Designing an antibody Fv against SpoVG

A lysine on a loop between two strands marks this site on septation protein SpoVG from Heliobacterium. A proline precedes it, and nearby lies a helix bearing a tryptophan. The binder is an antibody Fv with chains VH and VL, each numbered sequentially rather than by an antibody scheme. All structures and binding effects here are computed, not measured.

Target sequence: MMITNVQISQVNLDKIKAIVSITFDDALTVNDIRIIEGPKGKIVEMPRRRPMNDVNKYIAHPLTTQAWQMITDSIMEAYEKSTTEGNQREG

Starting design: VH: QVQLQQSGAELMKPGASVKISCKATGYTFRKHLMEWVKQRPGHGLEWIGEIDPEAGKANYNEKFKGKATFTADTSSNTAYMQLSSLTSEDSAVYYCARYYVTMPAAFEYWGQGTSVTVSS VL: DIKMTQSPSSMYASLGERVTITCKASQDIDDYVSWFQQKPGKSPKTLIYRADNLADGVPSRFSGSGSGQDYSLTISSLEYEDMGIYYCLQYYSGPYTFGSGTKLEIK

Predicted starting complex, target first:
């Protein structure tokens, strides 16, 4: 399973810094992934239901730590590039 | 594939210092925090503190300030904890563990532990 | 400092039984909870992180739940290999603090 596209939409809505879509194997897209400002820095959060329900609050989530690592690394790399490239051109 | 390999058991005299190593493989060492934990028999687990290996910046549990000192060597992918002025209260098993901030997953991989025994 | 009140301190359960261990934080910790299993002479093994994410290699009979201050670890059908000591950890704010542990034994 390979990530074949990462789309970053930067926002500044309270703690939410970006909305992210990832595509696996050019075949499946997961939308509404968020980059959120957490206590130790930015975190990646999978799309979730409203917190009124204690049962299965994520709509989609990785089943393995390896998948989590692949997803978060790819997303954060893309996010840092989008931020860094903008900053580098500021003069 | 992530592994944290700690240095071997230490038998120490009171008043001495010891340096425990934690060598990381299977991930980009400098991009993740390294945590240190103490376990004494019957006393559960205590967080000692953490180090950011890239910045060399450490945060300590106030209880362990002056006792523990963290360093990291990004060229060898190894984190270190030095314990100073050893007493019998420092006899414990010490663990390193990784904190993957962006997941966020604290302590998702642990070293095998390093036993430190301080003779009375 | 955030206190993690873990209960019970020990318990006996039968094979196939549903087991629940709880941790209550002294403040809202926004799901920054991990759960660990430790067997004698071994390092802790991470079961759950961020309240409900299953770690690699952990059987699906383990699950985490909760929000705010109240968190639980559940084993849906107890197996013999599940004996050990279970700990929770809050990592919302330093110093990070562990629960006092729950010793799980099979009768």
């Amino acid at each position: 399973m390979m990530i074949t596209n990462v789309q970053i939409s930067q926002v500044n809505l309270d703690k939410i810094k970006a909305i992210v879509s990832i595509t696996f194997d050019d075949a499946l897209t997961v939308n509404d992934i968020r980059i959120i400002e957490g206590p130790k820095g930015k975190i990646v959060e999978m799309p979730r239901r409203r917190p009124m329900n204690d049962v299965n609050k994520y709509i989609a989530h990785p089943l393995t730590t390896q998948a989590w690592q692949m997803i978060t690394d790819s997303i954060m790399e893309a996010y840092e590039k989008s931020t860094t490239e903008g900053n580098q051109r500021e003069g | 594939q992530v592994q944290l390999q700690q240095s071997g058991a230490e038998l120490m005299k009171p008043g001495a210092s010891v340096k425990i190593s934690c060598k990381a493989t299977g991930y980009t060492f400098r991009k993740h925090l390294m945590e240190w934990v103490k376990q004494r028999p019957g006393h559960g687990l205590e967080w000692i503190g953490e180090i950011d290996p890239e910045a060399g910046k450490a945060n300590y549990n106030e209880k362990f300030k002056g006792k523990a000192t963290f360093t990291a060597d990004t060229s060898s992918n190894t984190a270190y904890m030095q314990l100073s002025s050893l007493t019998s209260e420092d006899s414990a098993v010490y663990y390193c563990a990784r904190y993957y901030v962006t997941m966020p997953a604290a302590f998702e991989y642990w070293g095998q532990g390093t036993s430190v025994t301080v003779s009375s | 400092d955030i206190k993690m009140t873990q209960s019970p301190s020990s318990m006996y359960a039968s094979l196939g039984e549903r087991v629940t261990i709880t941790c209550k934080a002294s403040q809202d910790i926004d799901d920054y909870v991990s759960w660990f299993q430790q067997k004698p002479g071994k390092s802790p093994k991470t079961l759950i992180y961020r309240a409900d994410n299953l770690a690699d290699g952990v059987p699906s009979r383990f699950s985490g739940s909760g929000s705010g201050q109240d968190y639980s670890l559940t084993i849906s059908s107890l197996e013999y290999e599940d004996m050990g000591i279970y700990y929770c950890l809050q990592y919302y704010s330093g110093p990070y603090t562990f629960g006092s542990g729950t010793k799980l034994e099979i009768k």

In the starting design, VH Glu50 forms a salt bridge with target Lys40, while VH Tyr100 lies against target Gln69 and hydrogen bonds to Thr72. What happens on changing VH Glu50 to Tyr and VH Tyr100 to Asp?

Result: The mutant is a far poorer predicted binder, and the starting design is kept. No reliable binding position emerges. Losing the charge opposite Lys40 is a plausible cause, but this mutant cannot separate the two mutations.

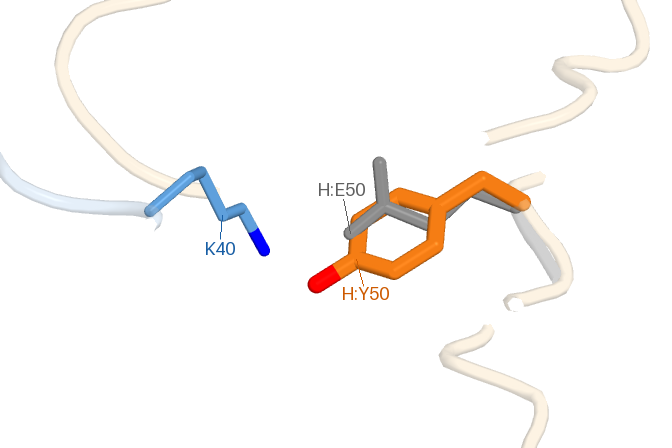
VH Glu50 to Tyr near target Lys40, laid onto the earlier design's pose, with the old side chain gray, the new one orange and target residues blue. Throughout, dashed lines are the polar contacts of just the one model drawn; the text follows the consensus of the predictions, so the two can differ.

What about VH Glu50 to Leu alone, which replaces the salt-bridge partner of target Lys40 with a hydrophobic side chain?

Result: This is predicted to destabilize the complex greatly, so Glu50 stays. The mutant's placement is again uncertain. Neither leucine nor tyrosine can balance a lysine's positive charge, which suggests that the position needs an acid.

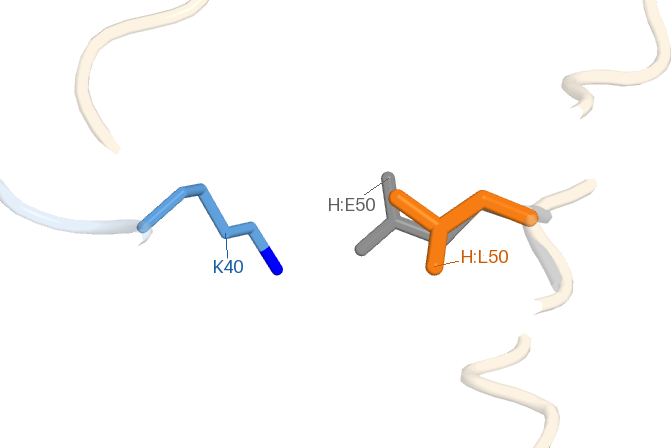
VH Glu50 to Leu near target Lys40, laid onto the earlier design's pose.

VH Tyr99, in CDR-H3, rests its ring against target Lys40. How does VH Tyr99 to Asp fare?

Result: It is a much poorer predicted binder, with no dependable pose, and is set aside. An acid might seem a natural neighbor for lysine, but most of a lysine side chain is hydrocarbon. The tyrosine probably supplies a fitted surface that the short aspartate cannot.

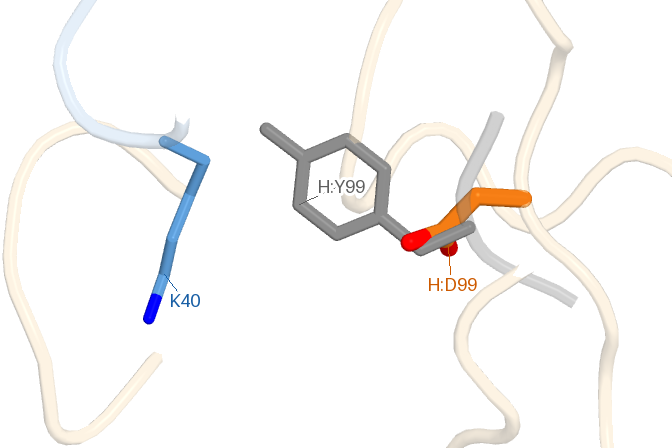
VH Tyr99 to Asp near target Lys40, laid onto the earlier design's pose.

VH Thr102 makes a backbone-to-backbone hydrogen bond with Val44 in a target strand. What does VH Thr102 to Tyr do?

Result: The mutation is predicted to stabilize the complex, giving a new best design so far. The backbone bond survives, and the ring reaches Thr72 and Met76 on the target helix. Covering that partly hydrophobic surface is the likely benefit. Elsewhere, VH Arg98 and VH Tyr100 gain hydrogen bonds to target Gln69, while VH Val101 loses contact with Lys40.

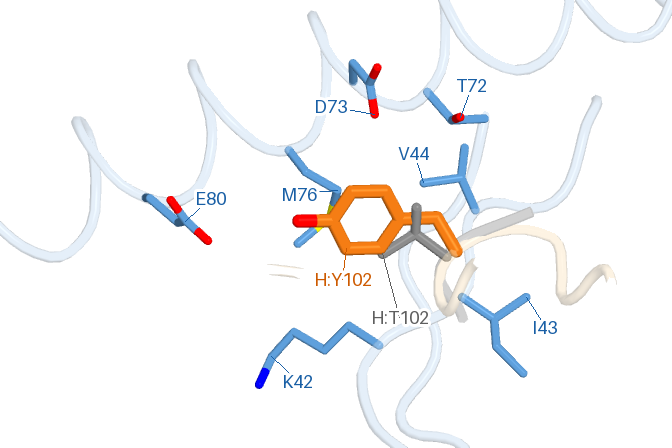
VH Thr102 to Tyr, with target residues including Val44, Thr72 and Met76.

VH Met103 now lies against target Trp68 and Gln69. How does the complex respond to VH Met103 to Arg?

Result: The mutant is a better predicted binder and is carried forward. Arg103 keeps the contact with Trp68, though not with Gln69. Arginine's long chain and flat, charged tip often sit well against an aromatic ring, which may explain the gain. Other contacts shift too: VH Tyr109 gains a hydrogen bond to target Thr65, and VH Tyr100 loses its bond to the Gln69 backbone.

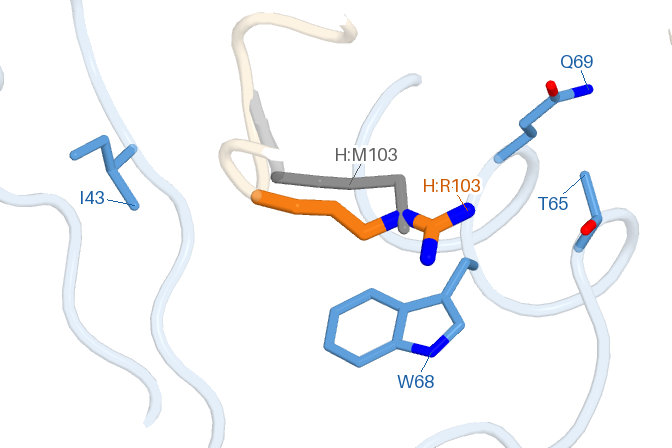
VH Met103 to Arg, with target Ile43, Thr65, Trp68 and Gln69.

VH Tyr27 only grazes target Gln69, whereas VH Tyr109 touches and hydrogen bonds to target Thr65. What follows from VH Tyr27 to Lys together with VH Tyr109 to Phe?

Result: Predicted binding is about the same, and neither mutation is kept. Lys27 finds no lasting partner. Phe109 still touches Thr65 but lacks the hydroxyl for the hydrogen bond. VH Glu108 bonds to Thr65 instead, and VH Phe29 meets target Gln69 and Asp73, so gains and losses may cancel.

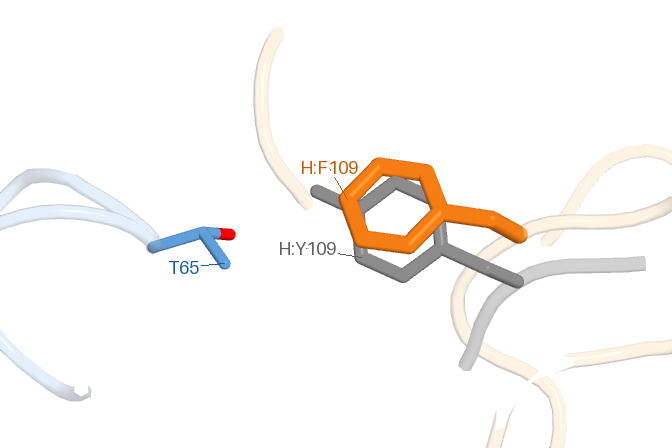
VH Tyr109 to Phe, with target Thr65.

VH Pro104 sits against target Ile43, and VL Gly94, in CDR-L3, has no regular contact with the target. What is the effect of VH Pro104 to Gly with VL Gly94 to Asp?

Result: The pair is predicted to stabilize the complex greatly, and this mutant becomes the best design so far. Asp94 forms a salt bridge with target Lys40, while Gly104 only brushes Ile43. VH Lys31 gains a salt bridge with target Asp73, and VH Tyr100 bonds to the backbone of Trp68 and Gln69, although some other bonds to Gln69 go. The added acid may secure the lysine, and glycine may let CDR-H3 settle differently, but neither mutation is tested alone.

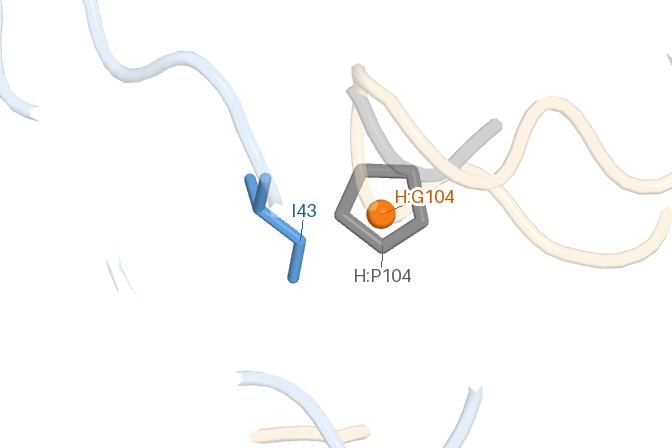
VH Pro104 to Gly, with target Ile43.

VL Val33, in CDR-L1, makes no sustained contact with the target. Does VL Val33 to Leu matter?

Result: The mutant is neither a better nor a poorer predicted binder, so valine stays. Leucine does not engage the target either, and this conservative exchange seems to leave the binding surface alone.

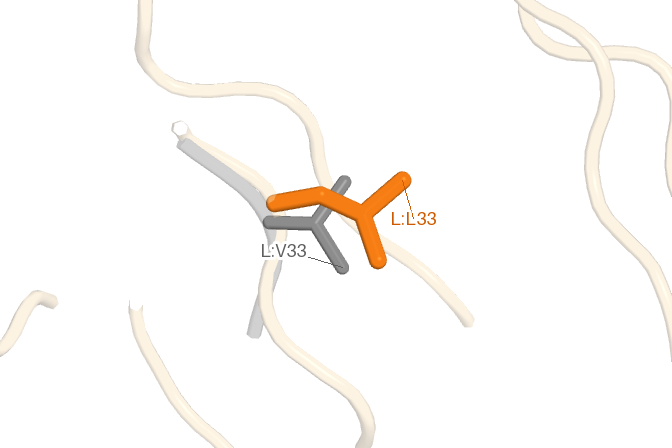
VL Val33 to Leu, with no target residue close enough to be drawn.

VH Tyr99 still rests against target Lys40, and VL Tyr91 lightly touches target Pro39. How do VH Tyr99 to Trp and VL Tyr91 to Met fare together?

Result: They give a far poorer predicted binder and are dropped. Trp99 still meets Lys40 and Met91 still skims Pro39, but Lys40 loses its salt bridge with VL Asp94 and its packing with VL Tyr96. The larger tryptophan may disturb the fit around the lysine. Given the aspartate result, position 99 may need tyrosine's particular shape, though Met91 could share the blame.

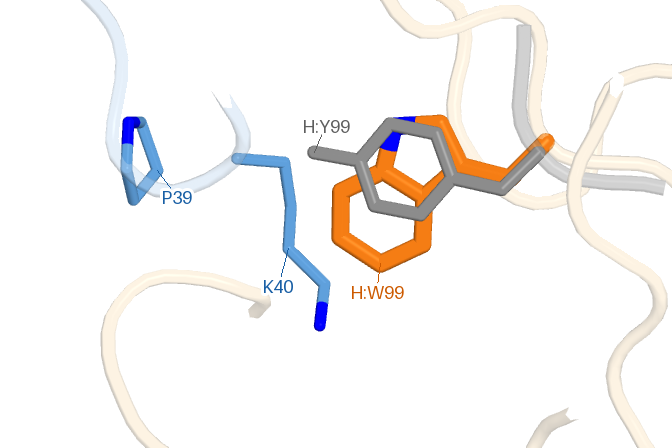
VH Tyr99 to Trp, with target Pro39 and Lys40.

VH Ala105 belongs to CDR-H3 but has no stable contact with the target. What comes of VH Ala105 to Met?

Result: The predicted stability of the complex is essentially unchanged, and alanine is retained. The longer methionine finds no target partner either, so its extra hydrophobic surface apparently goes unused.

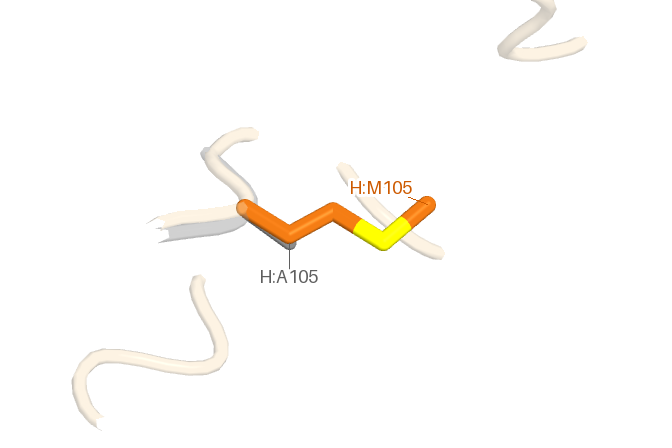
VH Ala105 to Met, with no target residue close enough to be drawn.

VH Arg103 lies against target Trp68. What happens with VH Arg103 to Ser?

Result: The change is predicted to destabilize the complex, so arginine remains. Serine still touches Trp68, but the salt bridge from VH Lys31 to target Asp73 disappears, as do the bonds from VH Tyr100 to the helix backbone. Methionine, arginine and serine all reach the tryptophan, so contact alone does not explain arginine's advantage. Its combination of length and charge may suit the ring best.

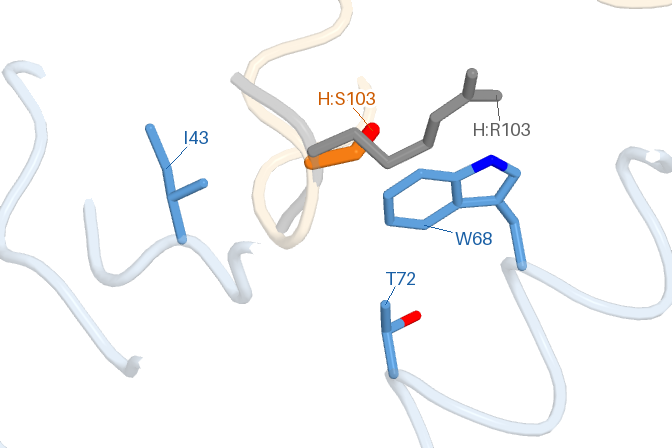
VH Arg103 to Ser, with target Ile43, Trp68 and Thr72.

VL Tyr96 both flanks target Lys40 and hydrogen bonds to it. What does VL Tyr96 to Phe do?

Result: Predicted binding holds about level, and the mutation is not adopted. Phe96 keeps the ring against Lys40 without the hydrogen bond. The hydroxyl seems dispensable, perhaps because the lysine already has acidic partners.

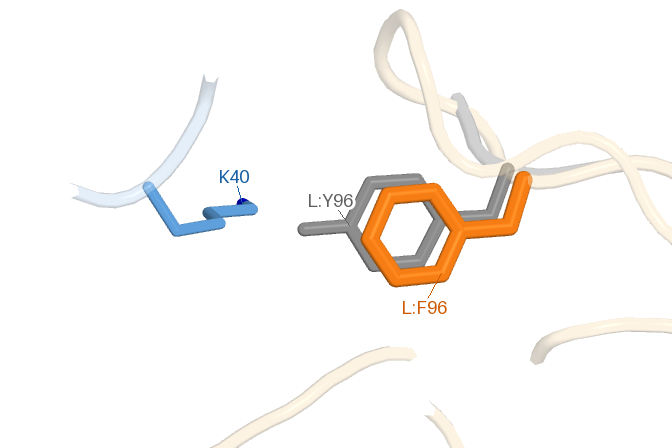
VL Tyr96 to Phe, with target Lys40.

VH Ala106 has no persistent contact with the target. How does CDR-H3 take VH Ala106 to Pro?

Result: The mutant is a comparable predicted binder, and the best design so far stands. Proline also stays clear of the target, and the loop appears to tolerate its rigidity. VH Arg98 gains a hydrogen bond to target Thr65, while VL Arg50 loses contact with target Ile43.

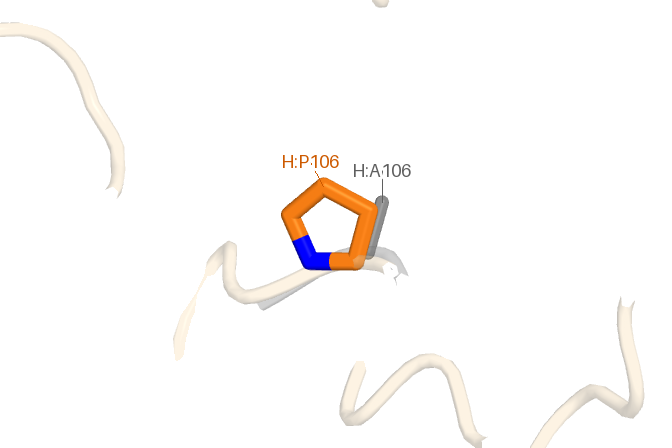
VH Ala106 to Pro, with no target residue close enough to be drawn.

VH Tyr100 lies against target Trp68 and Thr72, hydrogen bonding to Thr72 and to the backbone of Trp68 and Gln69. What is the effect of VH Tyr100 to Asn?

Result: The complex is predicted to be about as stable as before, and tyrosine stays. Asn100 makes no lasting target contact, so the tyrosine's bonds seem to matter less than they appear to. New hydrogen bonds from VH Tyr109 and VL Asp56 to target Thr65 may compensate.

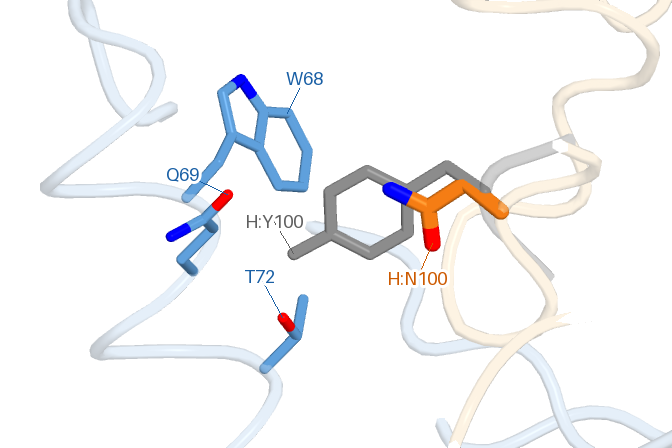
VH Tyr100 to Asn, with target Trp68, Gln69 and Thr72.

And what of VH Tyr100 to Trp, which puts a larger ring where tyrosine meets target Trp68, Gln69 and Thr72?

Result: Predicted binding again changes little, and the mutation is left out. Trp100 spreads over target Thr65, Trp68 and Gln69 without the tyrosine's hydrogen bonds. Since both smaller and larger neutral residues are tolerated, this position looks permissive. That points toward Glu50 as the main loss in the earlier mutant carrying Asp100, although aspartate is never tested alone here.

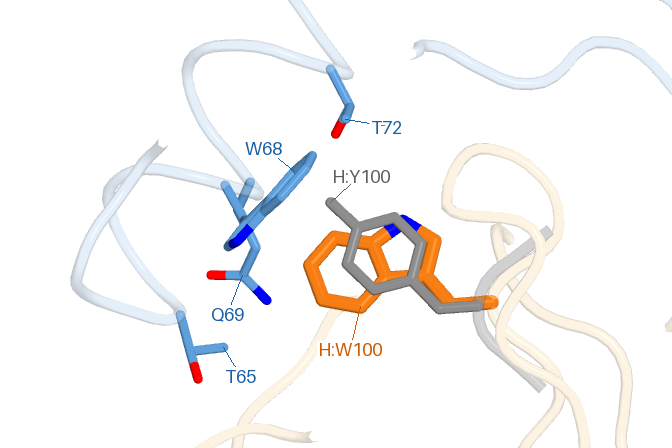
VH Tyr100 to Trp, with target Thr65, Trp68, Gln69 and Thr72.

VL Tyr91 makes only glancing contact with target Pro39. How does VL Tyr91 to Trp fare?

Result: It is a similar predicted binder and is not carried forward. Trp91 sits more fully against Pro39. Aromatic rings often pair well with proline, but the added contact brings no evident gain.

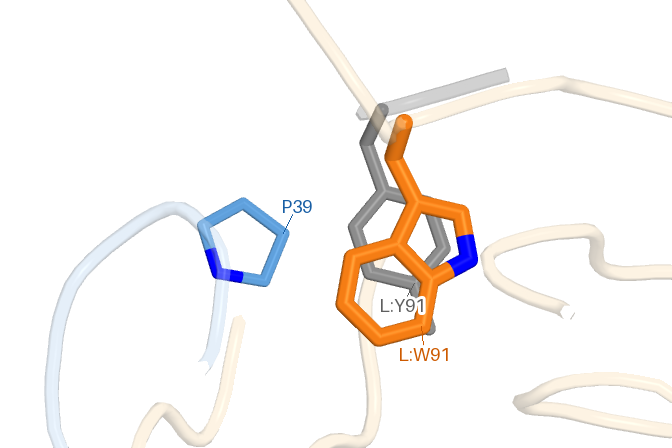
VL Tyr91 to Trp, with target Pro39.

The best design overall carries VH Thr102 to Tyr, VH Met103 to Arg, VH Pro104 to Gly and VL Gly94 to Asp. It is a far better predicted binder than the start, and its interface is modelled with confidence.

Final design: VH: QVQLQQSGAELMKPGASVKISCKATGYTFRKHLMEWVKQRPGHGLEWIGEIDPEAGKANYNEKFKGKATFTADTSSNTAYMQLSSLTSEDSAVYYCARYYVYRGAAFEYWGQGTSVTVSS VL: DIKMTQSPSSMYASLGERVTITCKASQDIDDYVSWFQQKPGKSPKTLIYRADNLADGVPSRFSGSGSGQDYSLTISSLEYEDMGIYYCLQYYSDPYTFGSGTKLEIK

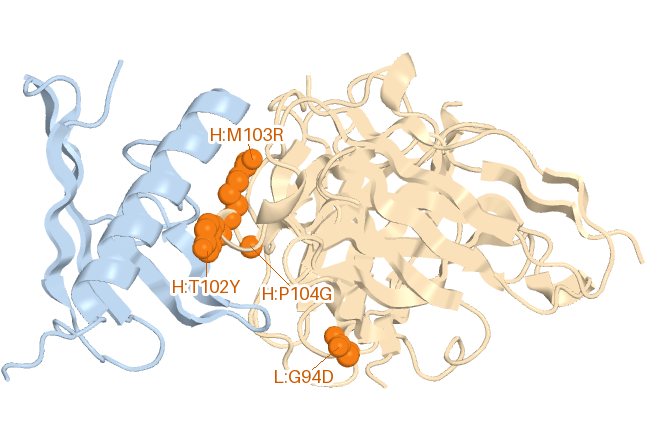
The whole final complex, with the target pale blue, the binder pale orange and side chains that differ from the start as orange spheres.

What does this target want from a binder? The predictions favor surrounding target Lys40 with acids and aromatic rings: Glu at VH 50, Tyr at VH 99, Tyr or Phe at VL 96, and Asp at VL 94, whose benefit is seen only together with Gly at VH 104. At the target's strand and helix, they favor Tyr at VH 102, keeping the backbone bond to Val44 while covering Thr72 and Met76, and Arg at VH 103 against Trp68.

They argue against removing the acid at VH 50, placing Asp at VH 99, combining Trp there with Met at VL 91, or shortening VH 103 to Ser. VH 100 accepts varied neutral side chains, and the mutations tried at VL 33, VH 105 and VH 106, which do not reach the target, offer no predicted gain.